# Substitutions in a minibinder against a Deinococcus SUKH-3 domain-containing protein

The target was a SUKH-3 domain-containing protein from Deinococcus.

Target sequence: MSDLPFEITDELRTQLLAIGWSEDRRVDISADVALAEKNGWQIFPLARAVLEQFDGLGLRNNIQFNLNDVGTSWTYDIQTDGDPNFPEFERSHQQKLYPLAVEDAWSPLFITDSGLIVQFTDDEPHWRGLTPQKDFEDLFGQMYIYRSNKEHL

Starting binder sequence: SEEKERFIARLKRLKAYLEEFAEEQKDDPDFADAVDQARELVAKLQELIDMLEAGADEDPDGRQRIKELIKKLKKMKREFYEELEEVVERRQ

Predicted structure:
Amino acid sequence: MSDLPFEITDELRTQLLAIGWSEDRRVDISADVALAEKNGWQIFPLARAVLEQFDGLGLRNNIQFNLNDVGTSWTYDIQTDGDPNFPEFERSHQQKLYPLAVEDAWSPLFITDSGLIVQFTDDEPHWRGLTPQKDFEDLFGQMYIYRSNKEHL
Amino acid sequence: SEEKERFIARLKRLKAYLEEFAEEQKDDPDFADAVDQARELVAKLQELIDMLEAGADEDPDGRQRIKELIKKLKKMKREFYEELEEVVERRQ
């Protein structure tokens, strides 16, 4: 009975409980959703379902679920002169993005309206898998490793 | 600003994460190089935090120095991850 885009297996459940997740966890994200809306982010059901359970939790490899940290002009101006052009990504891939998490202080992760995870390092999108289950299993399973999803370079 | 305060908070979380990593792995020789890299990152993160808290971003020269420091931190963090991957691969 989960609106999540992935199944919580017994092994994953043990890991999630250890980081502060619980079966009945519900986070009031309404203030942060309103702020994200002012910044141009329109929430969709999968993003709401995930963030209402996971917002605020941290993973061991310094990924923090954090709705409220993405897409402000100050944030990009202080780091880079570039703009990741999220609307262009959304058009070219026919996907909607919503802020999900941040790795370190500077690498945002997004959920798509099909339940996939996209990570941006600077202005480049990186994908870990092609299914919601695999993407979330990879997210939760990483301990010490941050990786670009590129073949080489 | 609120956005700046949130960014500083994220830097402090990353610093704390790396400090915890270094303390947890300090006696494991397989992680010795990663621990050294984590400690270097901690020092540079503190430098960045200090600059931001002092308002260095309010002036164009300070903003440029912050951008260069962030670029360096991103590179150092990538190298730290690569070291971690190498250790994990060696243990398997």

All structures and binding effects described here were computed, not measured.

Round 1. The binder received p.Tyr17Phe/p.Gln25Leu, both in helix 1. Tyr17 had rested against target Arg60 and Asn62, while Gln25 had no lasting contact. With this pair applied, predicted binding stayed about flat, and the starting sequence remained the working design. Phe17 only grazed target Asn62 and Tyr146, and Leu25 reached target Leu153. The small nonpolar gain may have offset the looser fit at position 17.

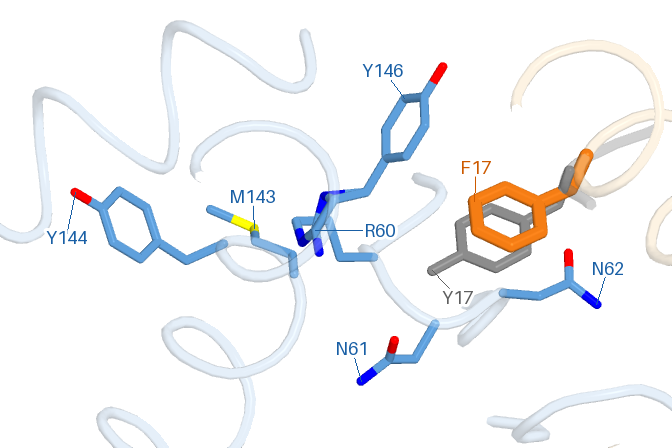
Binder p.Tyr17Phe near target Arg60, Asn61 and Asn62, with the old side chain in gray, the new one in orange and target residues in blue. These views use one predicted model apiece and draw its polar contacts as dashes; a bond that most other predictions lack is treated as absent in the text.

Round 2. In p.Tyr17Phe/p.Lys77Asn, the same helix 1 substitution was paired with one in helix 3. Tyr17 had touched target Arg60 and Asn62, and Lys77 had lain against target Trp106 and formed a salt bridge with Asp104. The variant was predicted to be a stronger binder and became the working design. Phe17 met target Arg60 and Asn61, while Asn77 hydrogen-bonded to Asp104 and stayed against Trp106. Binder Arg6 gained hydrogen bonds to target Asn68 and Thr72, although the start of helix 1 lost contact with Trp74. A short amide may have suited the space beside Asp104, but neither substitution was tested alone.

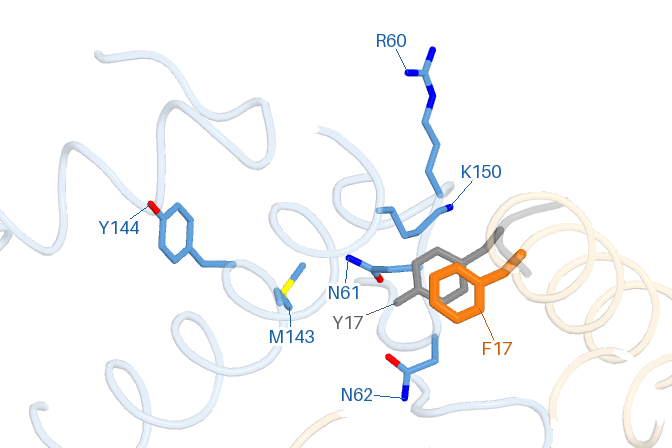
Binder p.Tyr17Phe with target Arg60, Asn61, Asn62, Met143, Tyr144 and Lys150.

Round 3. The substitution p.Glu24Arg reversed the charge of a helix 1 residue that had only brushed target Lys150. The predicted interface was much worse than that of the working design, and the variant was dropped. Arg24 hydrogen-bonded to the backbone of target Lys150 and touched Leu153, but contacts rearranged at the helix's other end, where binder Arg6 lost its bond to target Thr72. A positive charge near Lys150 may also have been unfavorable.

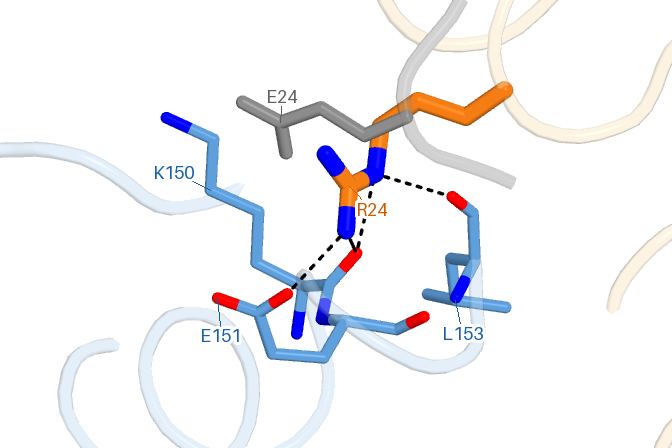
Binder p.Glu24Arg with target Lys150, Glu151 and Leu153.

Round 4. The pair p.Glu3Gln/p.Tyr81Lys altered helices 1 and 3. Glu3 had touched target Thr75, and Tyr81 had packed against and hydrogen-bonded to target Asn62. The model suggested much the same target face was bound with higher affinity than before, and both substitutions were carried forward. Gln3 touched target Ser73 and Thr75, and Lys81 formed salt bridges with Glu103 and Asp104. Binder Leu14 and Phe17 picked up contact with target Asn62, while salt bridges from binder Glu20 and Lys71 were lost. Both substitutions made the binder more positive, which plausibly suited this acidic surface, though their shares could not be separated.

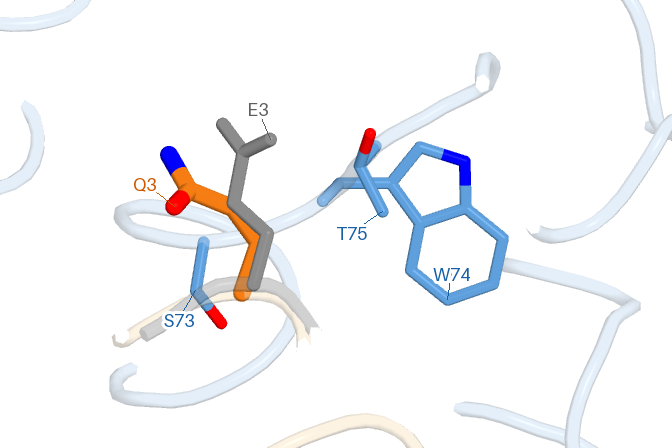
Binder p.Glu3Gln with target Ser73, Trp74 and Thr75.

Round 5. Both substitutions in p.Arg6Gln/p.Leu14Ile lay in helix 1. Arg6 had hydrogen-bonded to target Asn68 and Ser73, and Leu14 had nestled against target Asn62, Asp104 and Trp106. When they were applied, predicted binding fell sharply, so neither was kept. The binder shifted on the target. Gln6 bonded to target Thr72 instead, and Ile14 touched Asp104 and Ala105 but neither Asn62 nor Trp106. The shorter reach of glutamine or the different branching of isoleucine could have been responsible.

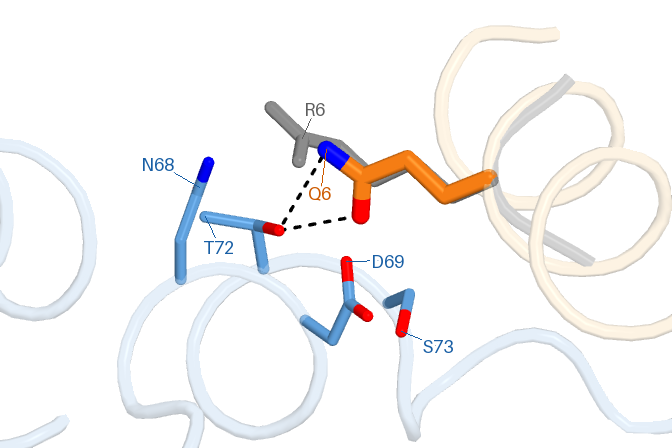
Binder p.Arg6Gln with target Asn68, Asp69, Thr72 and Ser73.

Round 6. The substitution p.Glu85Tyr replaced a helix 3 residue with no persistent target contact. The variant was essentially no different from the working design in predicted binding and was not adopted. Tyr85 found no stable partner either, so its ring apparently added nothing to the interface.

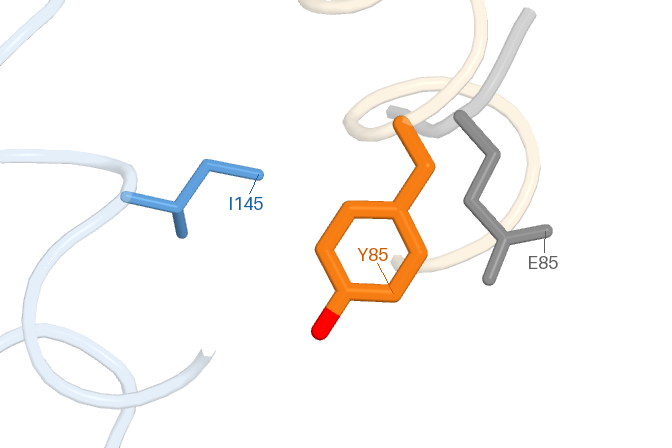
Binder p.Glu85Tyr with target Ile145.

Round 7. The pair p.Lys74Phe/p.Val88Met changed helix 3. Lys74 had hydrogen-bonded to the backbone of target Gln79, leaned on Trp106 and formed a salt bridge with Asp122, while Val88 had touched target Ile145. The modelled interface came out far worse, and the working design stood. In a shifted pose, Phe74 lay against target Trp106, Thr121 and Asp122, and Met88 against Asn149. A phenyl ring could supply neither of the lysine's polar interactions, a likely cost, although the methionine may have contributed.

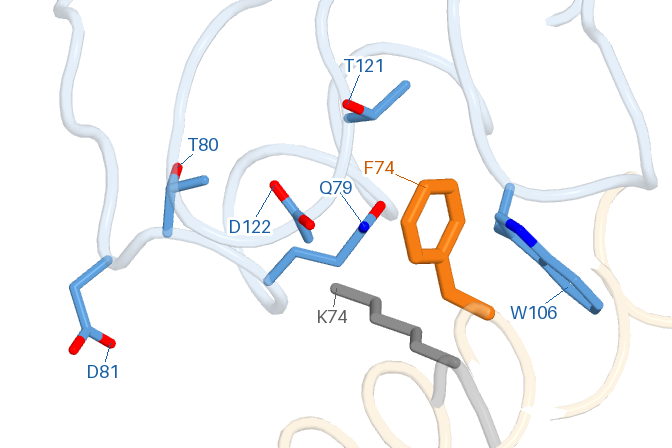
Binder p.Lys74Phe with target Gln79, Thr80, Asp81, Trp106, Thr121 and Asp122.

Round 8. The substitution p.Arg78Glu reversed a charge in helix 3, where Arg78 had made no sustained contact with the target. The model suggested that this left affinity higher than before, and the variant became the working design. Glu78 made no sustained contact either, so the contacts did not explain the gain.

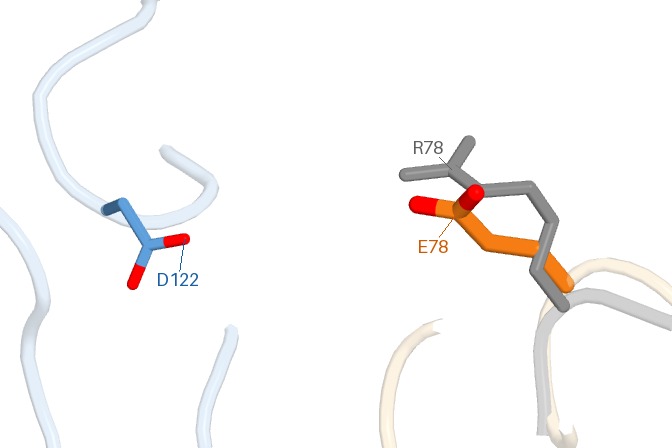
Binder p.Arg78Glu with target Asp122.

Round 9. In p.Glu2Arg/p.Arg63Lys, Glu2 of helix 1 had had no regular partner, whereas Arg63 of helix 3 had formed a salt bridge with target Asp77 and rested on Ile78. With these applied, predicted binding went down, and the pair was discarded. Arg2 stayed free of the target, and Lys63 kept the Ile78 contact without the salt bridge. Lysine may have been a poorer fit than arginine against this short target helix.

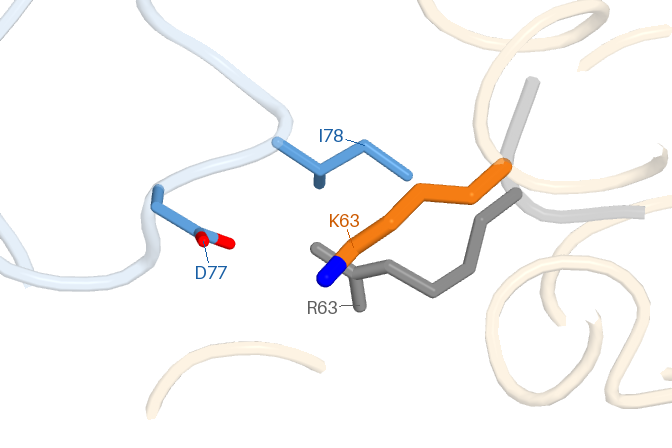
Binder p.Arg63Lys with target Asp77 and Ile78.

Round 10. The pair p.Phe17Tyr/p.Lys74Glu restored the original helix 1 tyrosine and reversed a helix 3 charge. Phe17 had touched target Asn61 and Asn62, and Lys74 had engaged target Gln79, Trp106 and Asp122. The variant was predicted to be a far weaker binder and was set aside. Tyr17 hydrogen-bonded to target Asn61, while Glu74 remained on Trp106 but sat close to the similarly charged Asp122. The pose moved, and binder Arg10, Leu11 and Leu14 each lost a contact. Repulsion in place of a salt bridge was the likelier cause, since earlier designs had accommodated Tyr17.

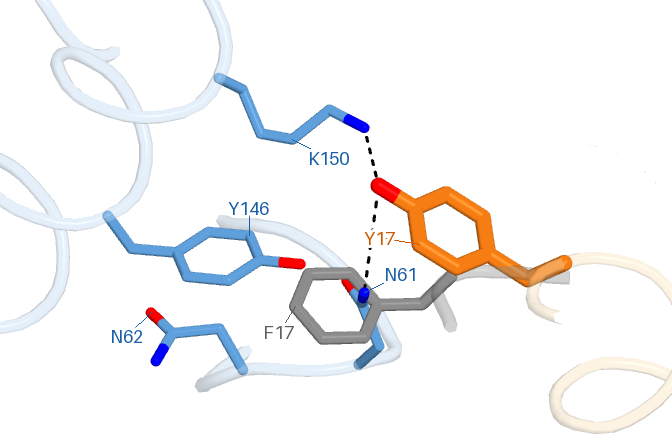
Binder p.Phe17Tyr with target Asn61, Asn62, Tyr146 and Lys150.

Round 11. Here p.Arg63Lys was made alone, at the helix 3 site that had engaged target Asp77 and Ile78. The predicted interface was worse than that of the working design, so Arg63 stayed. This time Lys63 retained both the salt bridge and the packing, so a lost contact could not account for the decline. Arginine's broad guanidinium group may have held the carboxylate better.

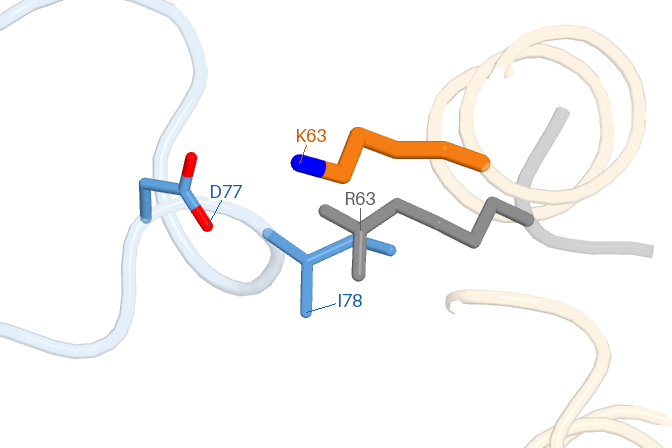
Binder p.Arg63Lys with target Asp77 and Ile78.

Round 12. The pair p.Arg63Lys/p.Leu73Ala added a second helix 3 substitution. Arg63 had contacted target Asp77 and Ile78, and Leu73 had only skimmed target Trp106. The model suggested that affinity stayed roughly where it was, and the working design was unchanged. Lys63 kept both contacts, while binder Ala73, Leu11 and Leu45 all settled against target Trp106. Comparison with round 11 suggested that the alanine offset the cost of the lysine, perhaps by making room for the indole ring.

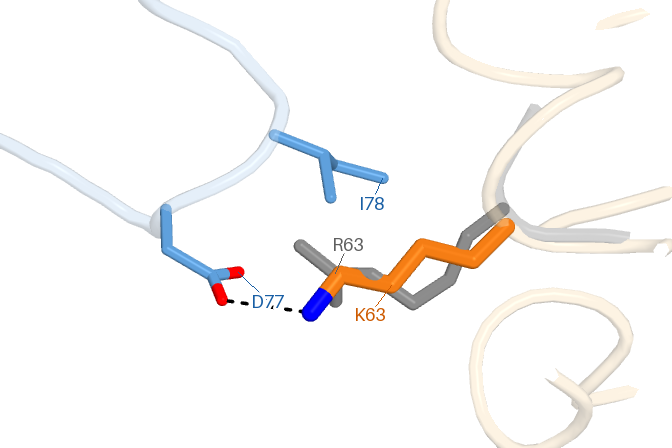
Binder p.Arg63Lys beside target Asp77 and Ile78.

Round 13. In p.Arg10Phe/p.Glu85Asp, Glu85 of helix 3 had had no stable partner. Arg10 of helix 1 had formed a salt bridge with target Asp69, hydrogen-bonded to Gln79 and the Ala105 backbone, and packed against Trp74 and Val102. With both applied, predicted binding dropped steeply, and the variant was rejected. It could not be placed reliably on the target. Loss of the arginine's polar network was the probable cause, given that position 85 had tolerated tyrosine.

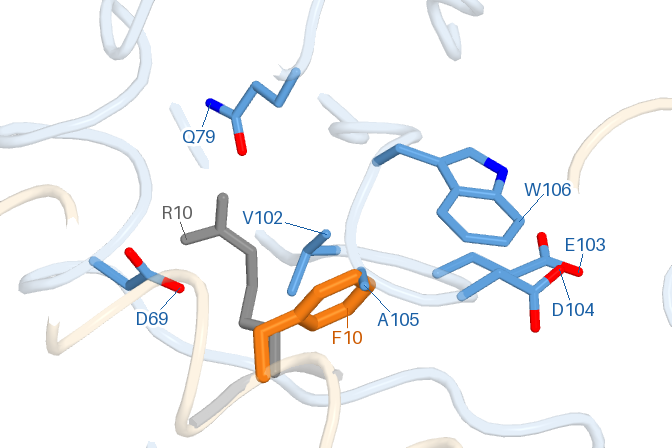
Binder p.Arg10Phe, laid onto the earlier design's pose, with target Asp69, Gln79 and Val102 through Trp106.

Round 14. The substitution p.Lys74Phe was made alone, replacing the helix 3 lysine that had linked target Gln79, Trp106 and Asp122. The variant was computed to be a much weaker binder and was not kept. No dependable binding position emerged. This substitution thus did damage without p.Val88Met, probably because packing could not replace the lysine's salt bridge and hydrogen bond.

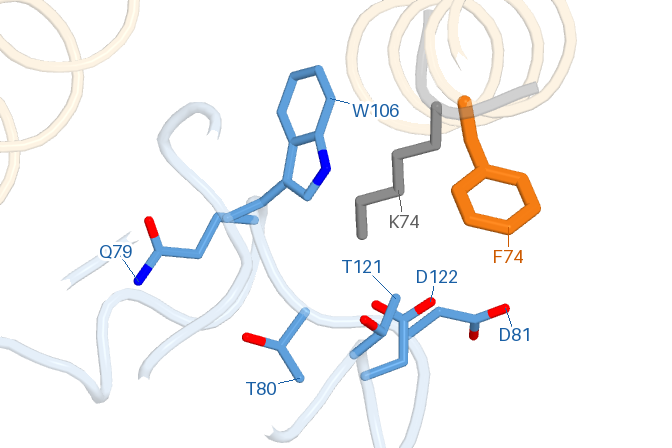
Binder p.Lys74Phe, laid onto the earlier design's pose, with target Gln79, Thr80, Asp81, Trp106, Thr121 and Asp122.

Round 15. The pair p.Leu14Ile/p.Glu85Met changed the helix 1 leucine that had sat against target Asn62, Asp104 and Trp106, along with the unengaged Glu85 of helix 3. The predicted interface was far worse, and the working design was retained. The variant's placement was too uncertain to assign contacts. Because Ile14 also featured in round 5, its branching close to the backbone was the leading suspect, though it was never tested alone.

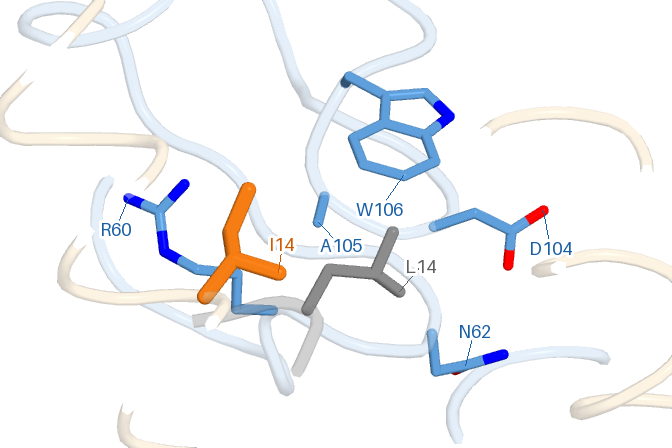
Binder p.Leu14Ile with target Arg60, Asn62, Asp104, Ala105 and Trp106.

Round 16. The pair p.Leu14Gln/p.Lys74His altered helices 1 and 3. Both old residues had touched target Trp106, with Leu14 also meeting Asn62 and Asp104, and Lys74 bonding to Gln79 and Asp122. The model suggested that affinity was left far lower than before, and the pair was dropped. The binder changed position, with Gln14 hydrogen-bonding to target Asn61 and Ala105 and still touching Asp104 and Trp106. His74 touched only target Thr121, and binder Arg10 lost target Gln79 and Val102. Histidine, shorter and mostly uncharged, probably could not stand in for lysine, and the glutamine's share was unclear.

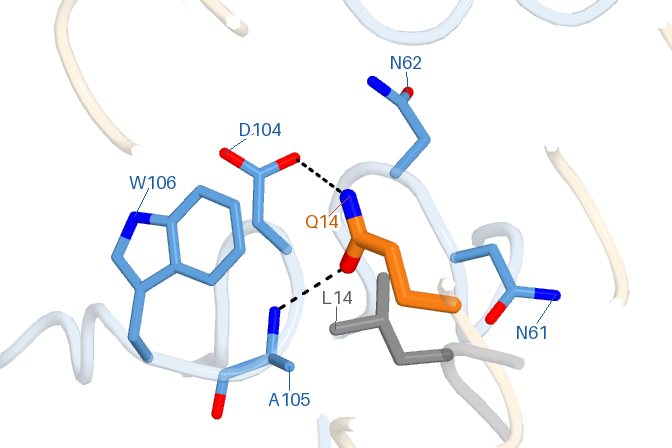
Binder p.Leu14Gln with target Asn61, Asn62, Asp104, Ala105 and Trp106.

Round 17. The pair p.Phe17Leu/p.Ile70Val shrank two nonpolar side chains. Phe17 in helix 1 had rested on target Asn61 and Asn62, and Ile70 in helix 3 had lightly touched target Ile78 and Gln79. With these applied, predicted binding went down, so neither was carried forward. Leu17 lay against target Arg60 and Asn62, and Val70 against Gln79. Smaller side chains may have filled the interface less well, but the contacts did not single out either one.

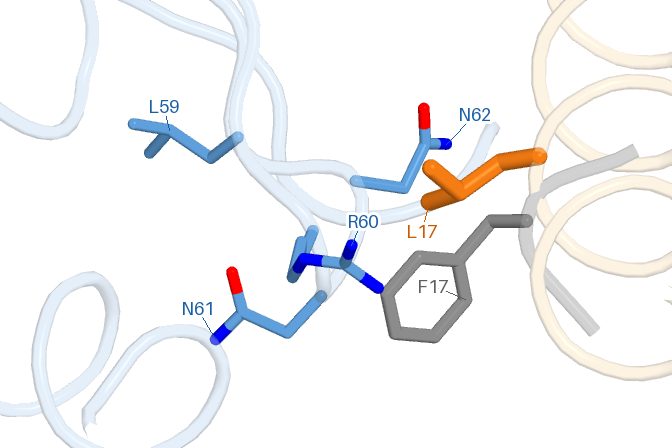
Binder p.Phe17Leu with target Leu59, Arg60, Asn61 and Asn62.

The best design overall was the one from round 8, carrying p.Glu3Gln/p.Tyr17Phe/p.Lys77Asn/p.Arg78Glu/p.Tyr81Lys. It was predicted to bind far better than the starting binder, with a confidently modelled interface.

Final binder sequence: SEQKERFIARLKRLKAFLEEFAEEQKDDPDFADAVDQARELVAKLQELIDMLEAGADEDPDGRQRIKELIKKLKKMNEEFKEELEEVVERRQ

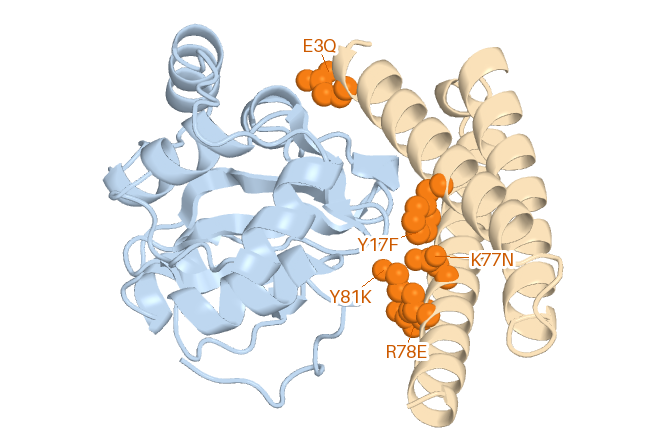
The whole final complex, with the target in pale blue, the binder in pale orange and side chains that differ from the start as orange spheres.

Overall, the predictions favored a binder that met this acidic face with well-placed basic side chains on helices 1 and 3. Binder Lys74, bridging target Gln79 and Asp122 beside Trp106, had the clearest support, followed by Arg10 at target Asp69, Gln79 and Ala105. Arginine was preferred to lysine at binder position 63, opposite target Asp77. Around these, the predictions favored Leu14 against target Trp106 and an aromatic ring at position 17 by the Asn61–Asn62 loop. They also favored Arg6 at target Asn68, Asn77 at Asp104, Lys81 at Glu103 and Asp104, and a neutral Gln3, although the evidence for this whole supporting group came from paired substitutions. Binder Glu78 helped for reasons the contacts did not show.

The predictions argued against aromatic or acidic residues at binder position 74 and, less directly, against phenylalanine at 10 and isoleucine or glutamine at 14. Added positive charge was not favored everywhere, as arginine at binder position 24, near target Lys150, was computed to be strongly detrimental.